This site on a cupin type-2 domain-containing protein from Cytophagales poses a problem of mixed chemistry. Aromatic and aliphatic side chains lie among polar and charged ones, mostly on loops, so a partner must cover the greasy groups while compensating any polar group it strips of water.

Target sequence: MIVVDLNTHPLEADQAPQNPSQKGRTCFPLSWMQGARDCATVYFELDPGYEIGSHTDSAEEILLVMEGTVEATVGDESRRAEKGQLVLVPKMVPHNVKNIGNSTARILGFFGGSNAVVSSFEWGWGVDEIRVIDTATFG

The binder is a nanobody, which starts as: QVQLQESGGGLVEAGGSLRLSCLGSGLTFSSFDMGWFRQAPGKEREFVASISWTGSTTNYADSVKGRFTISRDNAKNTVYLQMSSLKPEDTAVYYCAGSRGMRLQVWGQGTQVTVSS

Predicted starting complex, target first:
Amino acid sequence: MIVVDLNTHPLEADQAPQNPSQKGRTCFPLSWMQGARDCATVYFELDPGYEIGSHTDSAEEILLVMEGTVEATVGDESRRAEKGQLVLVPKMVPHNVKNIGNSTARILGFFGGSNAVVSSFEWGWGVDEIRVIDTATFG
Amino acid sequence: QVQLQESGGGLVEAGGSLRLSCLGSGLTFSSFDMGWFRQAPGKEREFVASISWTGSTTNYADSVKGRFTISRDNAKNTVYLQMSSLKPEDTAVYYCAGSRGMRLQVWGQGTQVTVSS
Repeated sequence: MIVVDLNTHPLEADQAPQNPSQKGRTCFPLSWMQGARDCATVYFELDPGYEIGSHTDSAEEILLVMEGTVEATVGDESRRAEKGQLVLVPKMVPHNVKNIGNSTARILGFFGGSNAVVSSFEWGWGVDEIRVIDTATFG
Repeated sequence: QVQLQESGGGLVEAGGSLRLSCLGSGLTFSSFDMGWFRQAPGKEREFVASISWTGSTTNYADSVKGRFTISRDNAKNTVYLQMSSLKPEDTAVYYCAGSRGMRLQVWGQGTQVTVSS
């Protein structure tokens, strides 16, 4: 049994220089690196007014709002989601999550069907402006 | 450019101990989650152990829990796998791997561990 504690797992802070509202803290708490084979997870925190940024994923995603209030955009539809609500994102559909509340939002994403997920962002992360994130299977 | 190089493999008797090292070059090692994987002949590569980039979180496959310990020294760009109570079933090529979020992933070339009975 593999257990990861989201309250203590280190988070990496990052921001998109060409889209400054795209800023957050992330980790990948249960993915291929922790021995997952048929799924992956992402955990992220967004301070008020910040967003994960518009992107697609190669796998279907369930987003759980653990804390806070966000606007979830999936394709052309946007809706408010808050603590305890789940959002289903079909694979390859552009989507975004923005913190529209007044406190830090905590969100868990669960990807099914594969531990290899390719995410393609409209705006690149970090000084290198990386737009495509690939978890890659074992080499 | 990021490269990993494993060392410390070899032949050891059952019940023995071995320490593997993985040296990172051309990277900011302290920002990478690190792991050990192994592949026995005719089998799929399997997860052995992982350690978060700060060292605060470790995970182990059930088959090695209590016998293997992963650790890291970020000042030396090195991750270790201390293996004890080795069994013939632990015979495999051991690979070091690193990941920085989902953006950067790197694998070493592997080191052979052979456990004789």

All structures here, and all gains, losses and neutral effects, are computational estimates rather than measurements. Numbering is sequential along each chain.

In the starting model, binder framework residues Phe37, Arg45, Phe47 and Trp107 together cover target Trp32, Met33 and Phe138. The binder's CDR2 loop meets the target's N-terminal stretch, and CDR3 reaches target Glu12 and Asp14.

## Variant 1

The binder takes arginine in place of Ser50, leucine in place of Ala97 and proline in place of Arg100. Ser50 grazes target Met33 and Gln34, Ala97 rests on target Trp32, and Arg100 forms a salt bridge with target Glu12.

In prediction, this variant looks like a far worse binder than the starting design, which is kept. No reliable pose emerges; crowding or the lost ion pair could be responsible.

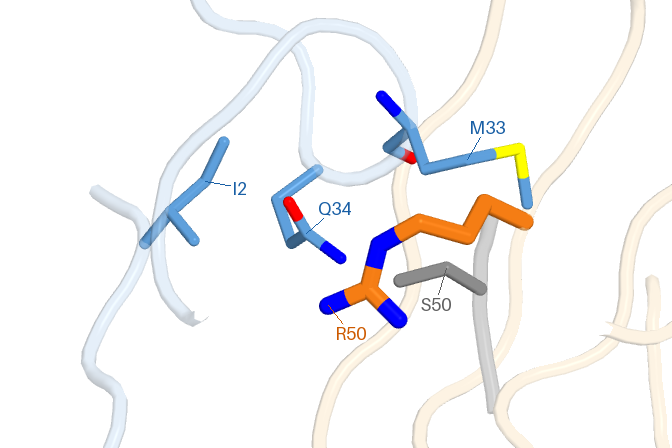
Arginine in place of Ser50, near target Met33 and Gln34, with the old side chain gray, the new orange and target residues blue. In every panel, a dashed line is a polar contact in that particular model; the description keeps to bonds found in a majority of the models.

## Variant 2

Isoleucine in place of Thr54 accompanies tryptophan in place of Gly101. Thr54 has no lasting contact, while Gly101 brushes target Glu12 and Phe28.

Predicted affinity falls steeply, and the starting design stays. The complex cannot be placed with confidence, perhaps because CDR3 has no room for an indole.

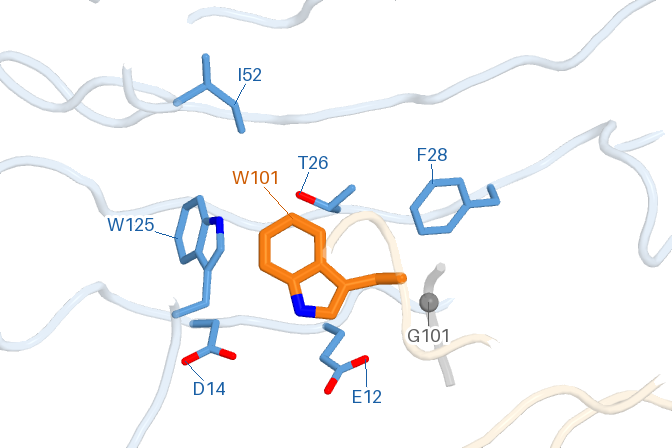
Tryptophan in place of Gly101, near target Glu12, Phe28 and Trp125.

## Variant 3

CDR1 receives arginine in place of Ser31 and glutamate in place of Asp33. Ser31 has no steady partner, and Asp33 only skims target His9, Met33 and Gln34.

With these substitutions, the modelled binder appears to bind more tightly, and both are carried forward. Glu33 lies against target Met33, Arg31 just reaches target Glu12, and the backbone of binder Arg45 gains a hydrogen bond to target Arg37. Longer reach and complementary charge may both contribute.

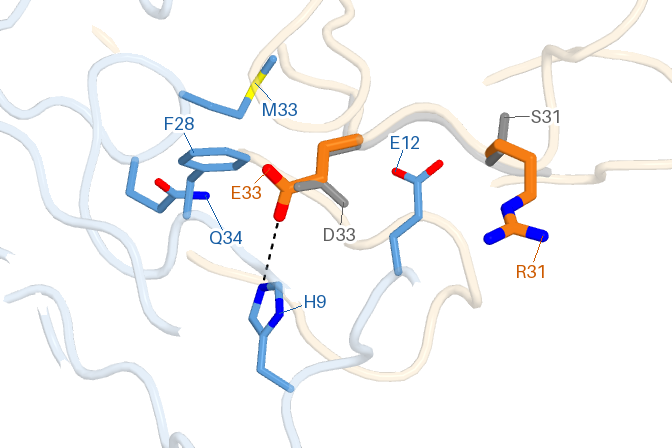
Glutamate in place of Asp33 and arginine in place of Ser31, near target His9, Glu12 and Met33.

## Variant 4

Serine in place of Asn59 comes with glutamate in place of Arg100. Asn59 leans on target Ile2, and Arg100 pairs with target Glu12.

Computationally, this looks like a much poorer binder than the best design so far and is dropped. Its pose is uncertain, but repulsion between Glu100 and target Glu12 is a plausible cause.

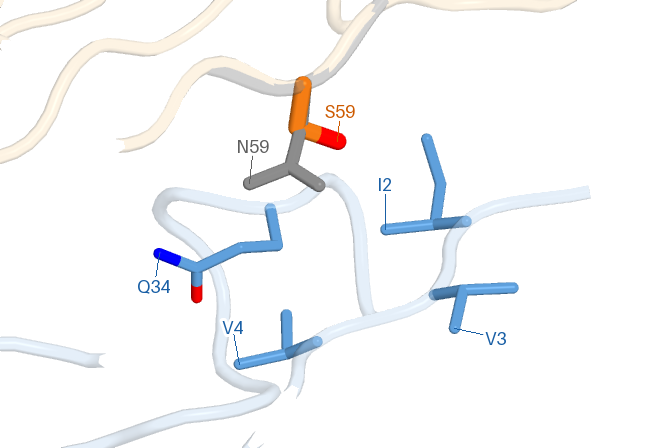
Serine in place of Asn59, overlaid on the earlier pose beside target Ile2 and Val3.

## Variant 5

This variant has leucine in place of both Glu33 and Ala97, and glycine in place of Arg103. Glu33 and Ala97 contact target Met33 and Trp32, respectively; Arg103 bridges target Glu12 and Asp14 and lies along target Ile130.

Computed affinity drops sharply, and nothing is kept. Without a dependable pose, lost charge pairing cannot be separated from added bulk.

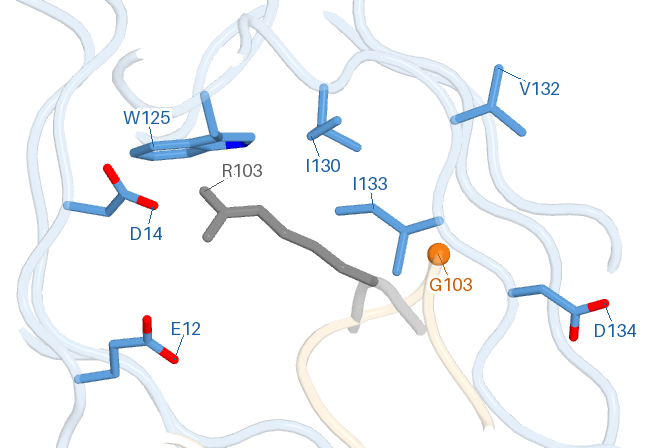
Glycine in place of Arg103, overlaid on the earlier pose beside target Glu12, Asp14 and Ile130.

## Variant 6

The substitutions are serine in place of Thr54, aspartate in place of Gly98 and histidine in place of Arg103. Thr54 now rests on target Pro10, Gly98 grazes target Trp32 and Met33, and Arg103 pairs with target Glu12 and Asp14.

The binder is predicted to hold far less tightly and is set aside. No trustworthy pose results. A carboxylate beside nonpolar groups may be costly, and mostly neutral histidine is probably a poor stand-in for arginine.

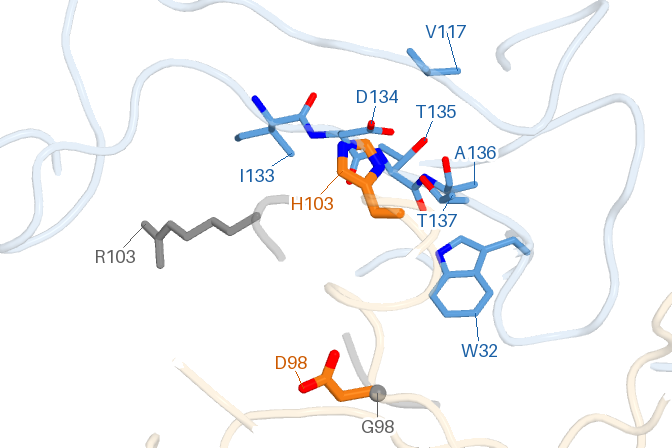
Histidine in place of Arg103 and aspartate in place of Gly98, overlaid on the earlier pose with target Trp32, Ile133 and Asp134.

## Variant 7

Histidine in place of Ser56 joins arginine in place of Asn59 and serine in place of Ala97. Ser56 skims target Thr8 and Pro10, Asn59 meets target Ile2, and Ala97 meets target Trp32.

This variant looks far weaker in prediction and is discarded. Its placement is unresolved, though a hydroxyl against the target's indole could be one liability.

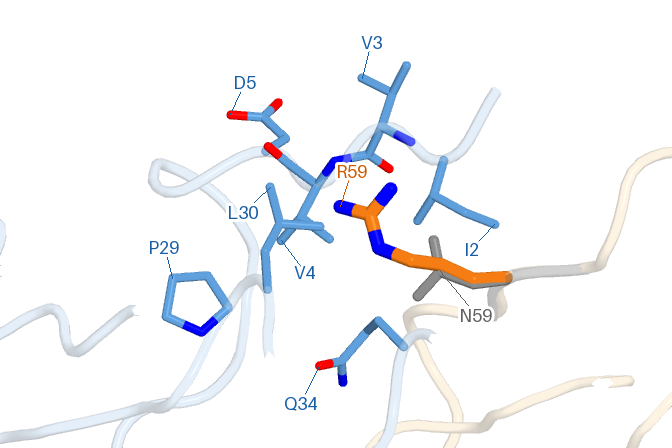
Arginine in place of Asn59, overlaid on the earlier pose beside target Ile2, Val4 and Gln34.

## Variant 8

The binder takes asparagine in place of Ser50, serine in place of Trp53 and proline in place of Gln105. Ser50 contacts target Met33, and Trp53 target Pro10. Gln105 lies against target Trp32 and Ala136 and hydrogen-bonds to the target backbone at Asp134 and Thr135.

Predicted affinity rises, making this the best design so far. Asn50 spans target Met33 and Gln34, Pro105 stays on target Trp32, and Ser53 hardly reaches target Pro10. Binder Ser99 and Met102 gain packing against target Met33 and Thr26, although framework contacts with target Arg37 and Ile2 lapse. Proline may stiffen CDR3 usefully, but no substitution can be credited alone.

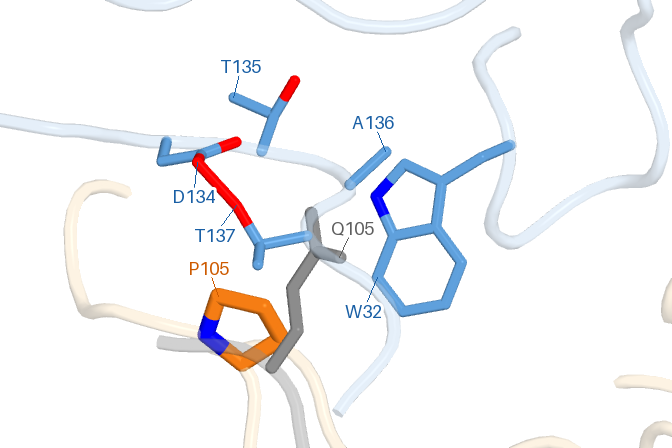
Proline in place of Gln105, near target Trp32, Asp134 and Thr135.

## Variant 9

Asparagine stands in place of both Gly35 and Ser52, and leucine in place of Asn59. Binder Gly35 and Ser52 lightly touch target Met33 and Pro10, respectively. Asn59 contacts target Ile2 and hydrogen-bonds to the backbone of target Val3.

The modelled binder appears to bind less tightly and is not kept. All the new side chains pack against the target, but leucine cannot make that hydrogen bond. Asn35 meets target Met33 while binder Glu33, Phe37 and Asn50 lose their packing there, suggesting displacement.

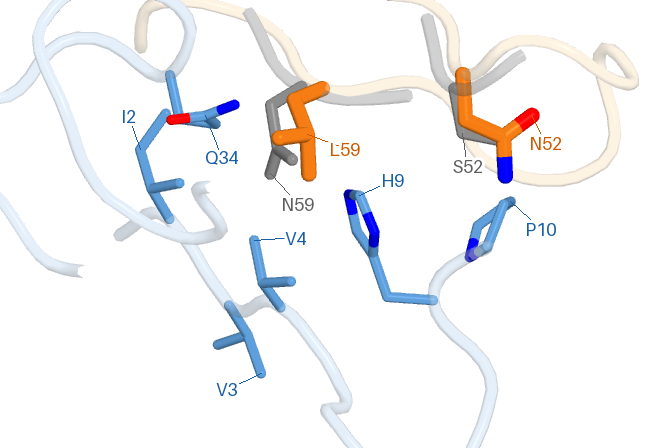
Leucine in place of Asn59 and asparagine in place of Ser52, near target Ile2, Val3 and Pro10.

## Variant 10

Tyrosine in place of Met34 accompanies isoleucine in place of Thr54. The old residues only brush target Met33 and Pro10, respectively.

By computation, this looks like a worse binder than the best design so far, which stands. Ile54 settles on target Pro10, Tyr34 remains marginal, and binder Glu33 loses its hydrogen bond to target His9. The larger tyrosine may shift CDR1.

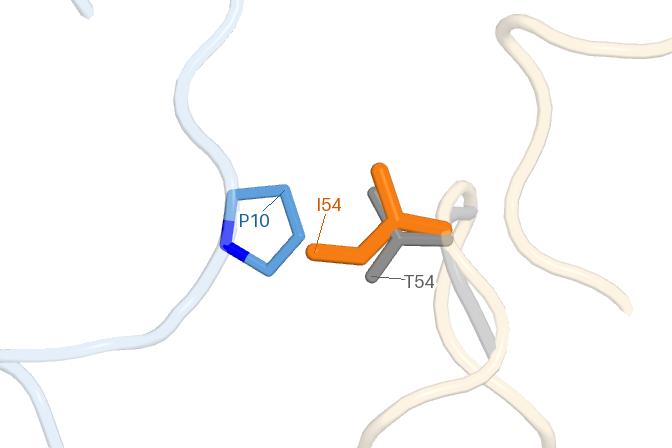
Isoleucine in place of Thr54, beside target Pro10.

## Variant 11

Aspartate in place of Glu33 comes with lysine in place of Leu104. Glu33 hydrogen-bonds to target His9 and Gln34 and lies on target Met33; Leu104 skims target Val132 and Asp134.

Expected affinity stays about level, and neither substitution is adopted. Asp33 keeps only the bond to target His9, and Lys104 finds no steady partner. Glutamate's extra contacts may therefore be worth little.

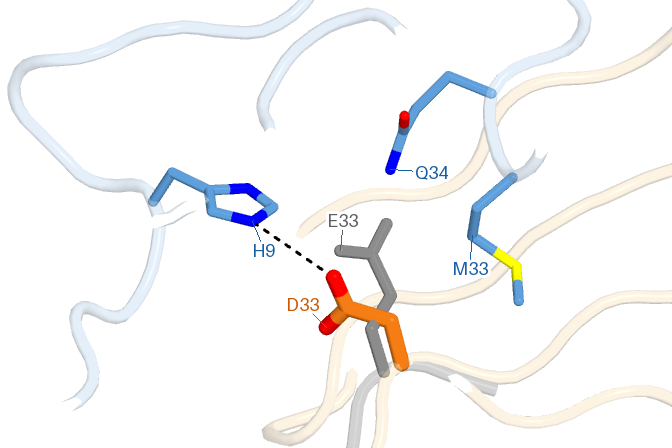
Aspartate in place of Glu33, near target His9, Met33 and Gln34.

## Variant 12

This variant has arginine in place of Asn59 and threonine in place of Ser99. Asn59 engages target Ile2 and the Val3 backbone, while Ser99 abuts target Met33.

With this pair, the binder is predicted to bind less tightly and is dropped. Arg59 spreads over target Ile2, Val4 and Gln34 without the backbone bond. Thr99 still meets target Met33, but binder Asn50 no longer does, and Glu33 releases target His9. The lost hydrogen bonds may outweigh the broader coverage.

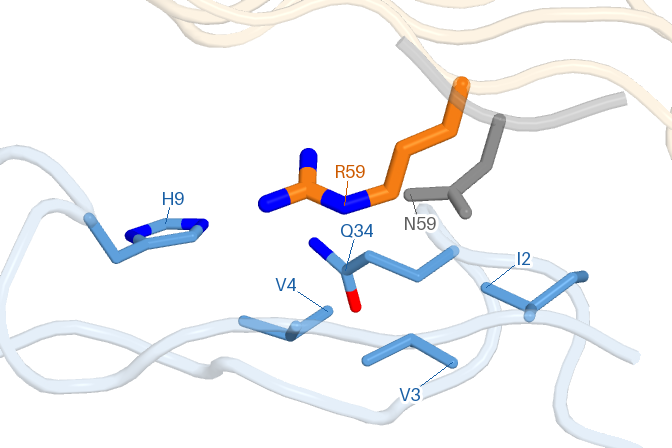
Arginine in place of Asn59, near target Ile2, Val4 and Gln34.

## Variant 13

Serine returns in place of Arg31 and Asn50, and aspartate in place of Glu33. Arg31 by now forms a salt bridge with target Glu12. Glu33 and Asn50 share target Met33 and Gln34, with Glu33 also reaching target His9.

The variant looks like a weaker binder in the model, so the longer residues stay. Ser31 loses contact, Asp33 holds only target His9, and Ser50 only target Met33. Since aspartate is tolerated in variant 11, losing Arg31 or Asn50 is the likelier cause.

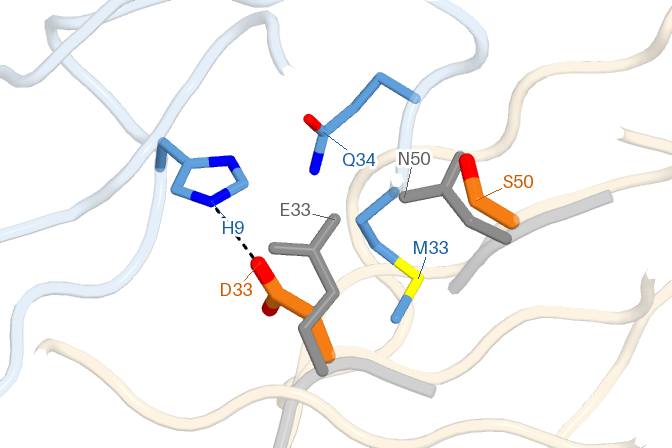
Aspartate in place of Glu33 and serine in place of Asn50, near target His9, Met33 and Gln34.

## Variant 14

Aspartate in place of Asn50 joins methionine in place of Leu104. Asn50 sits against target Met33 and Gln34, whereas Leu104 grazes target Val132 and Asp134.

Computed affinity falls greatly, and the pair is discarded. No convincing pose forms. Aspartate resembles asparagine in shape, so burying its charge is a reasonable suspect.

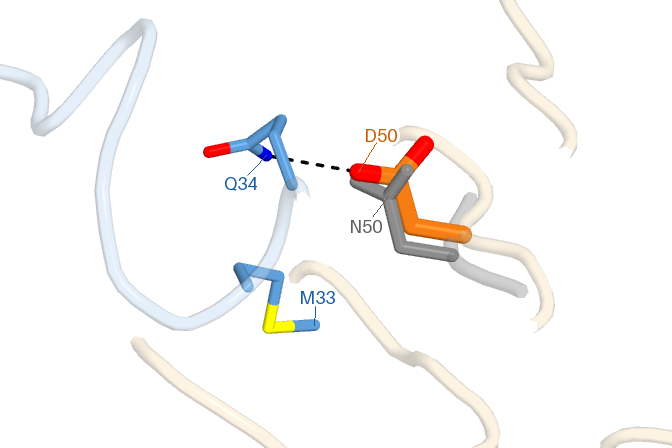
Aspartate in place of Asn50, beside target Met33 and Gln34.

## Variant 15

The binder takes valine in place of Thr54, leucine in place of Gly98 and glycine in place of Arg100. Thr54 brushes target Pro10, Gly98 brushes target Met33, and Arg100 pairs with target Glu12.

Modelled binding appears far looser, and nothing is carried forward. Val54 and Leu98 add no firm contact, Gly100 cannot form the salt bridge, and binder Arg103 loses its own with target Asp14. Weakened charge pairing probably contributes.

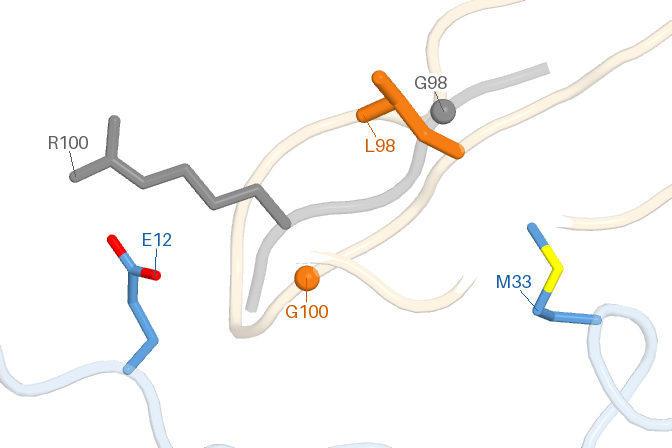
Glycine in place of Arg100 and leucine in place of Gly98, near target Glu12 and Met33.

## Variant 16

Phenylalanine in place of binder Gly35 accompanies glycine in place of Ser99. Both old residues face target Met33, Gly35 loosely and Ser99 closely.

In prediction, this looks much worse than the best design so far, which is retained. Phe35 presses on target Met33 and Gln34, but binder Glu33, Phe47 and position 99 lose Met33, and Arg31 loses target Glu12. The ring may wedge the surfaces apart.

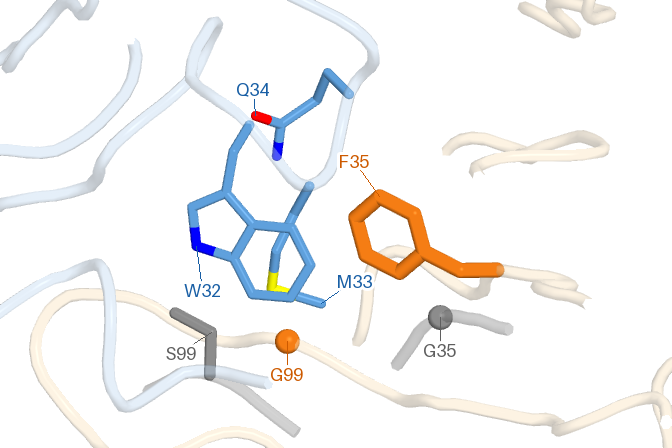
Phenylalanine in place of Gly35 and glycine in place of Ser99, near target Trp32, Met33 and Gln34.

## Variant 17

Arginine in place of Ser52 comes with lysine in place of Arg103. Ser52 skims target Pro10; Arg103 pairs with target Asp14 and lies along target Ile130.

Predicted affinity falls, and neither is kept. Arg52 hydrogen-bonds to target Thr8 and covers Thr8 through Pro10, but Lys103 scarcely reaches target Asp14, and binder Asn50 leaves target Gln34. Positive charge alone may not suffice at position 103.

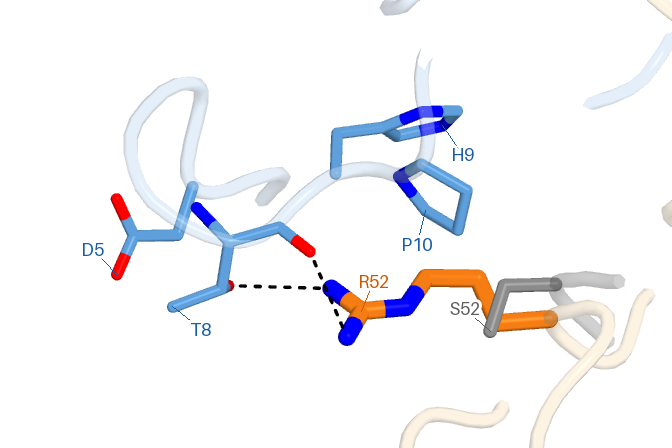
Arginine in place of Ser52, near target Thr8, His9 and Pro10.

## Variant 18

Threonine in place of Ser52 joins proline in place of Leu104. Ser52 lightly touches target Pro10, and Leu104 is similarly marginal at target Val132 and Asp134.

With these substitutions, the modelled binder appears to bind more tightly, and both are adopted. Thr52 fits against target Pro10, Pro104 grazes target Ile130, and binder Phe47 regains target Ile2. The added methyl group, a stiffer CDR3 or both may be responsible.

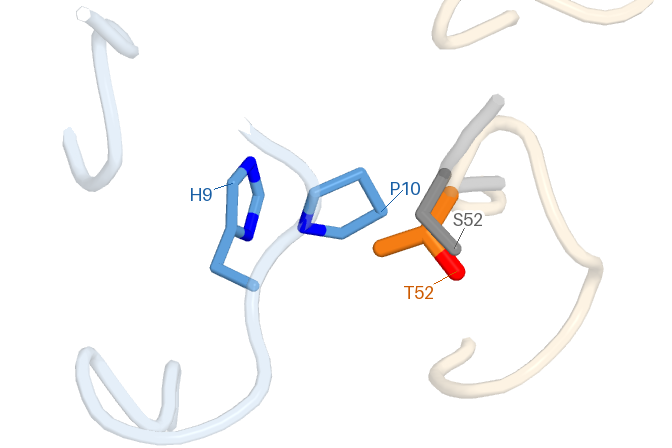
Threonine in place of Ser52, near target His9 and Pro10.

## What the site favors

Variant 18 is the best design overall, with a confidently modelled interface and far better predicted binding than the start. It carries Arg31, Glu33, Asn50, Thr52, Ser53, Pro104 and Pro105.

Final sequence: QVQLQESGGGLVEAGGSLRLSCLGSGLTFSRFEMGWFRQAPGKEREFVANITSTGSTTNYADSVKGRFTISRDNAKNTVYLQMSSLKPEDTAVYYCAGSRGMRPPVWGQGTQVTVSS

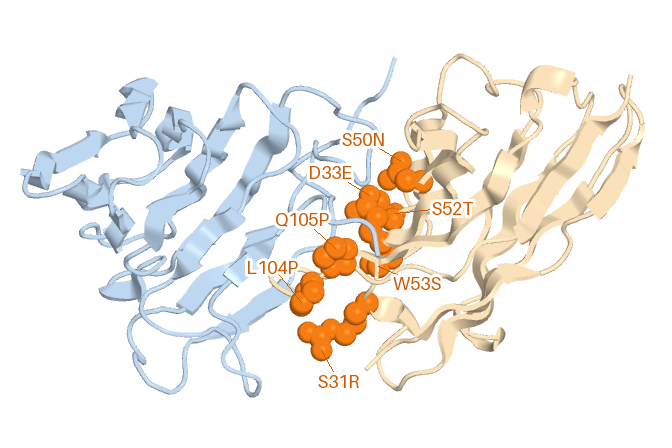
The final complex, with the target pale blue, the binder pale orange and side chains that differ from the start as orange spheres.

The predictions favor aromatic cover for target Trp32, Met33 and Phe138, supplied by binder Phe37, Phe47 and Trp107, though these are never varied. Around them, they favor small residues at binder positions 35, 97, 98, 99 and 101, a neutral amide at 50, and prolines at 104 and 105. Binder Met102 adds packing against target Thr26, Trp125 and Ile133.

For the polar surroundings, the favored design offers Arg31 and Arg100 to target Glu12, and Arg103 to a target carboxylate, Asp128 in the final model. Binder Glu33 hydrogen-bonds to target His9 and Gln34, Asn59 bonds to the backbone of target Val3, and compact Thr52 covers target Pro10.

Because the substitutions come in groups, each preference is an inference. Taken together, the predictions argue against removing the CDR3 arginines, replacing Asn59, putting carboxylates at binder positions 50 or 98, and adding bulk that displaces existing contacts around target Trp32 and Met33.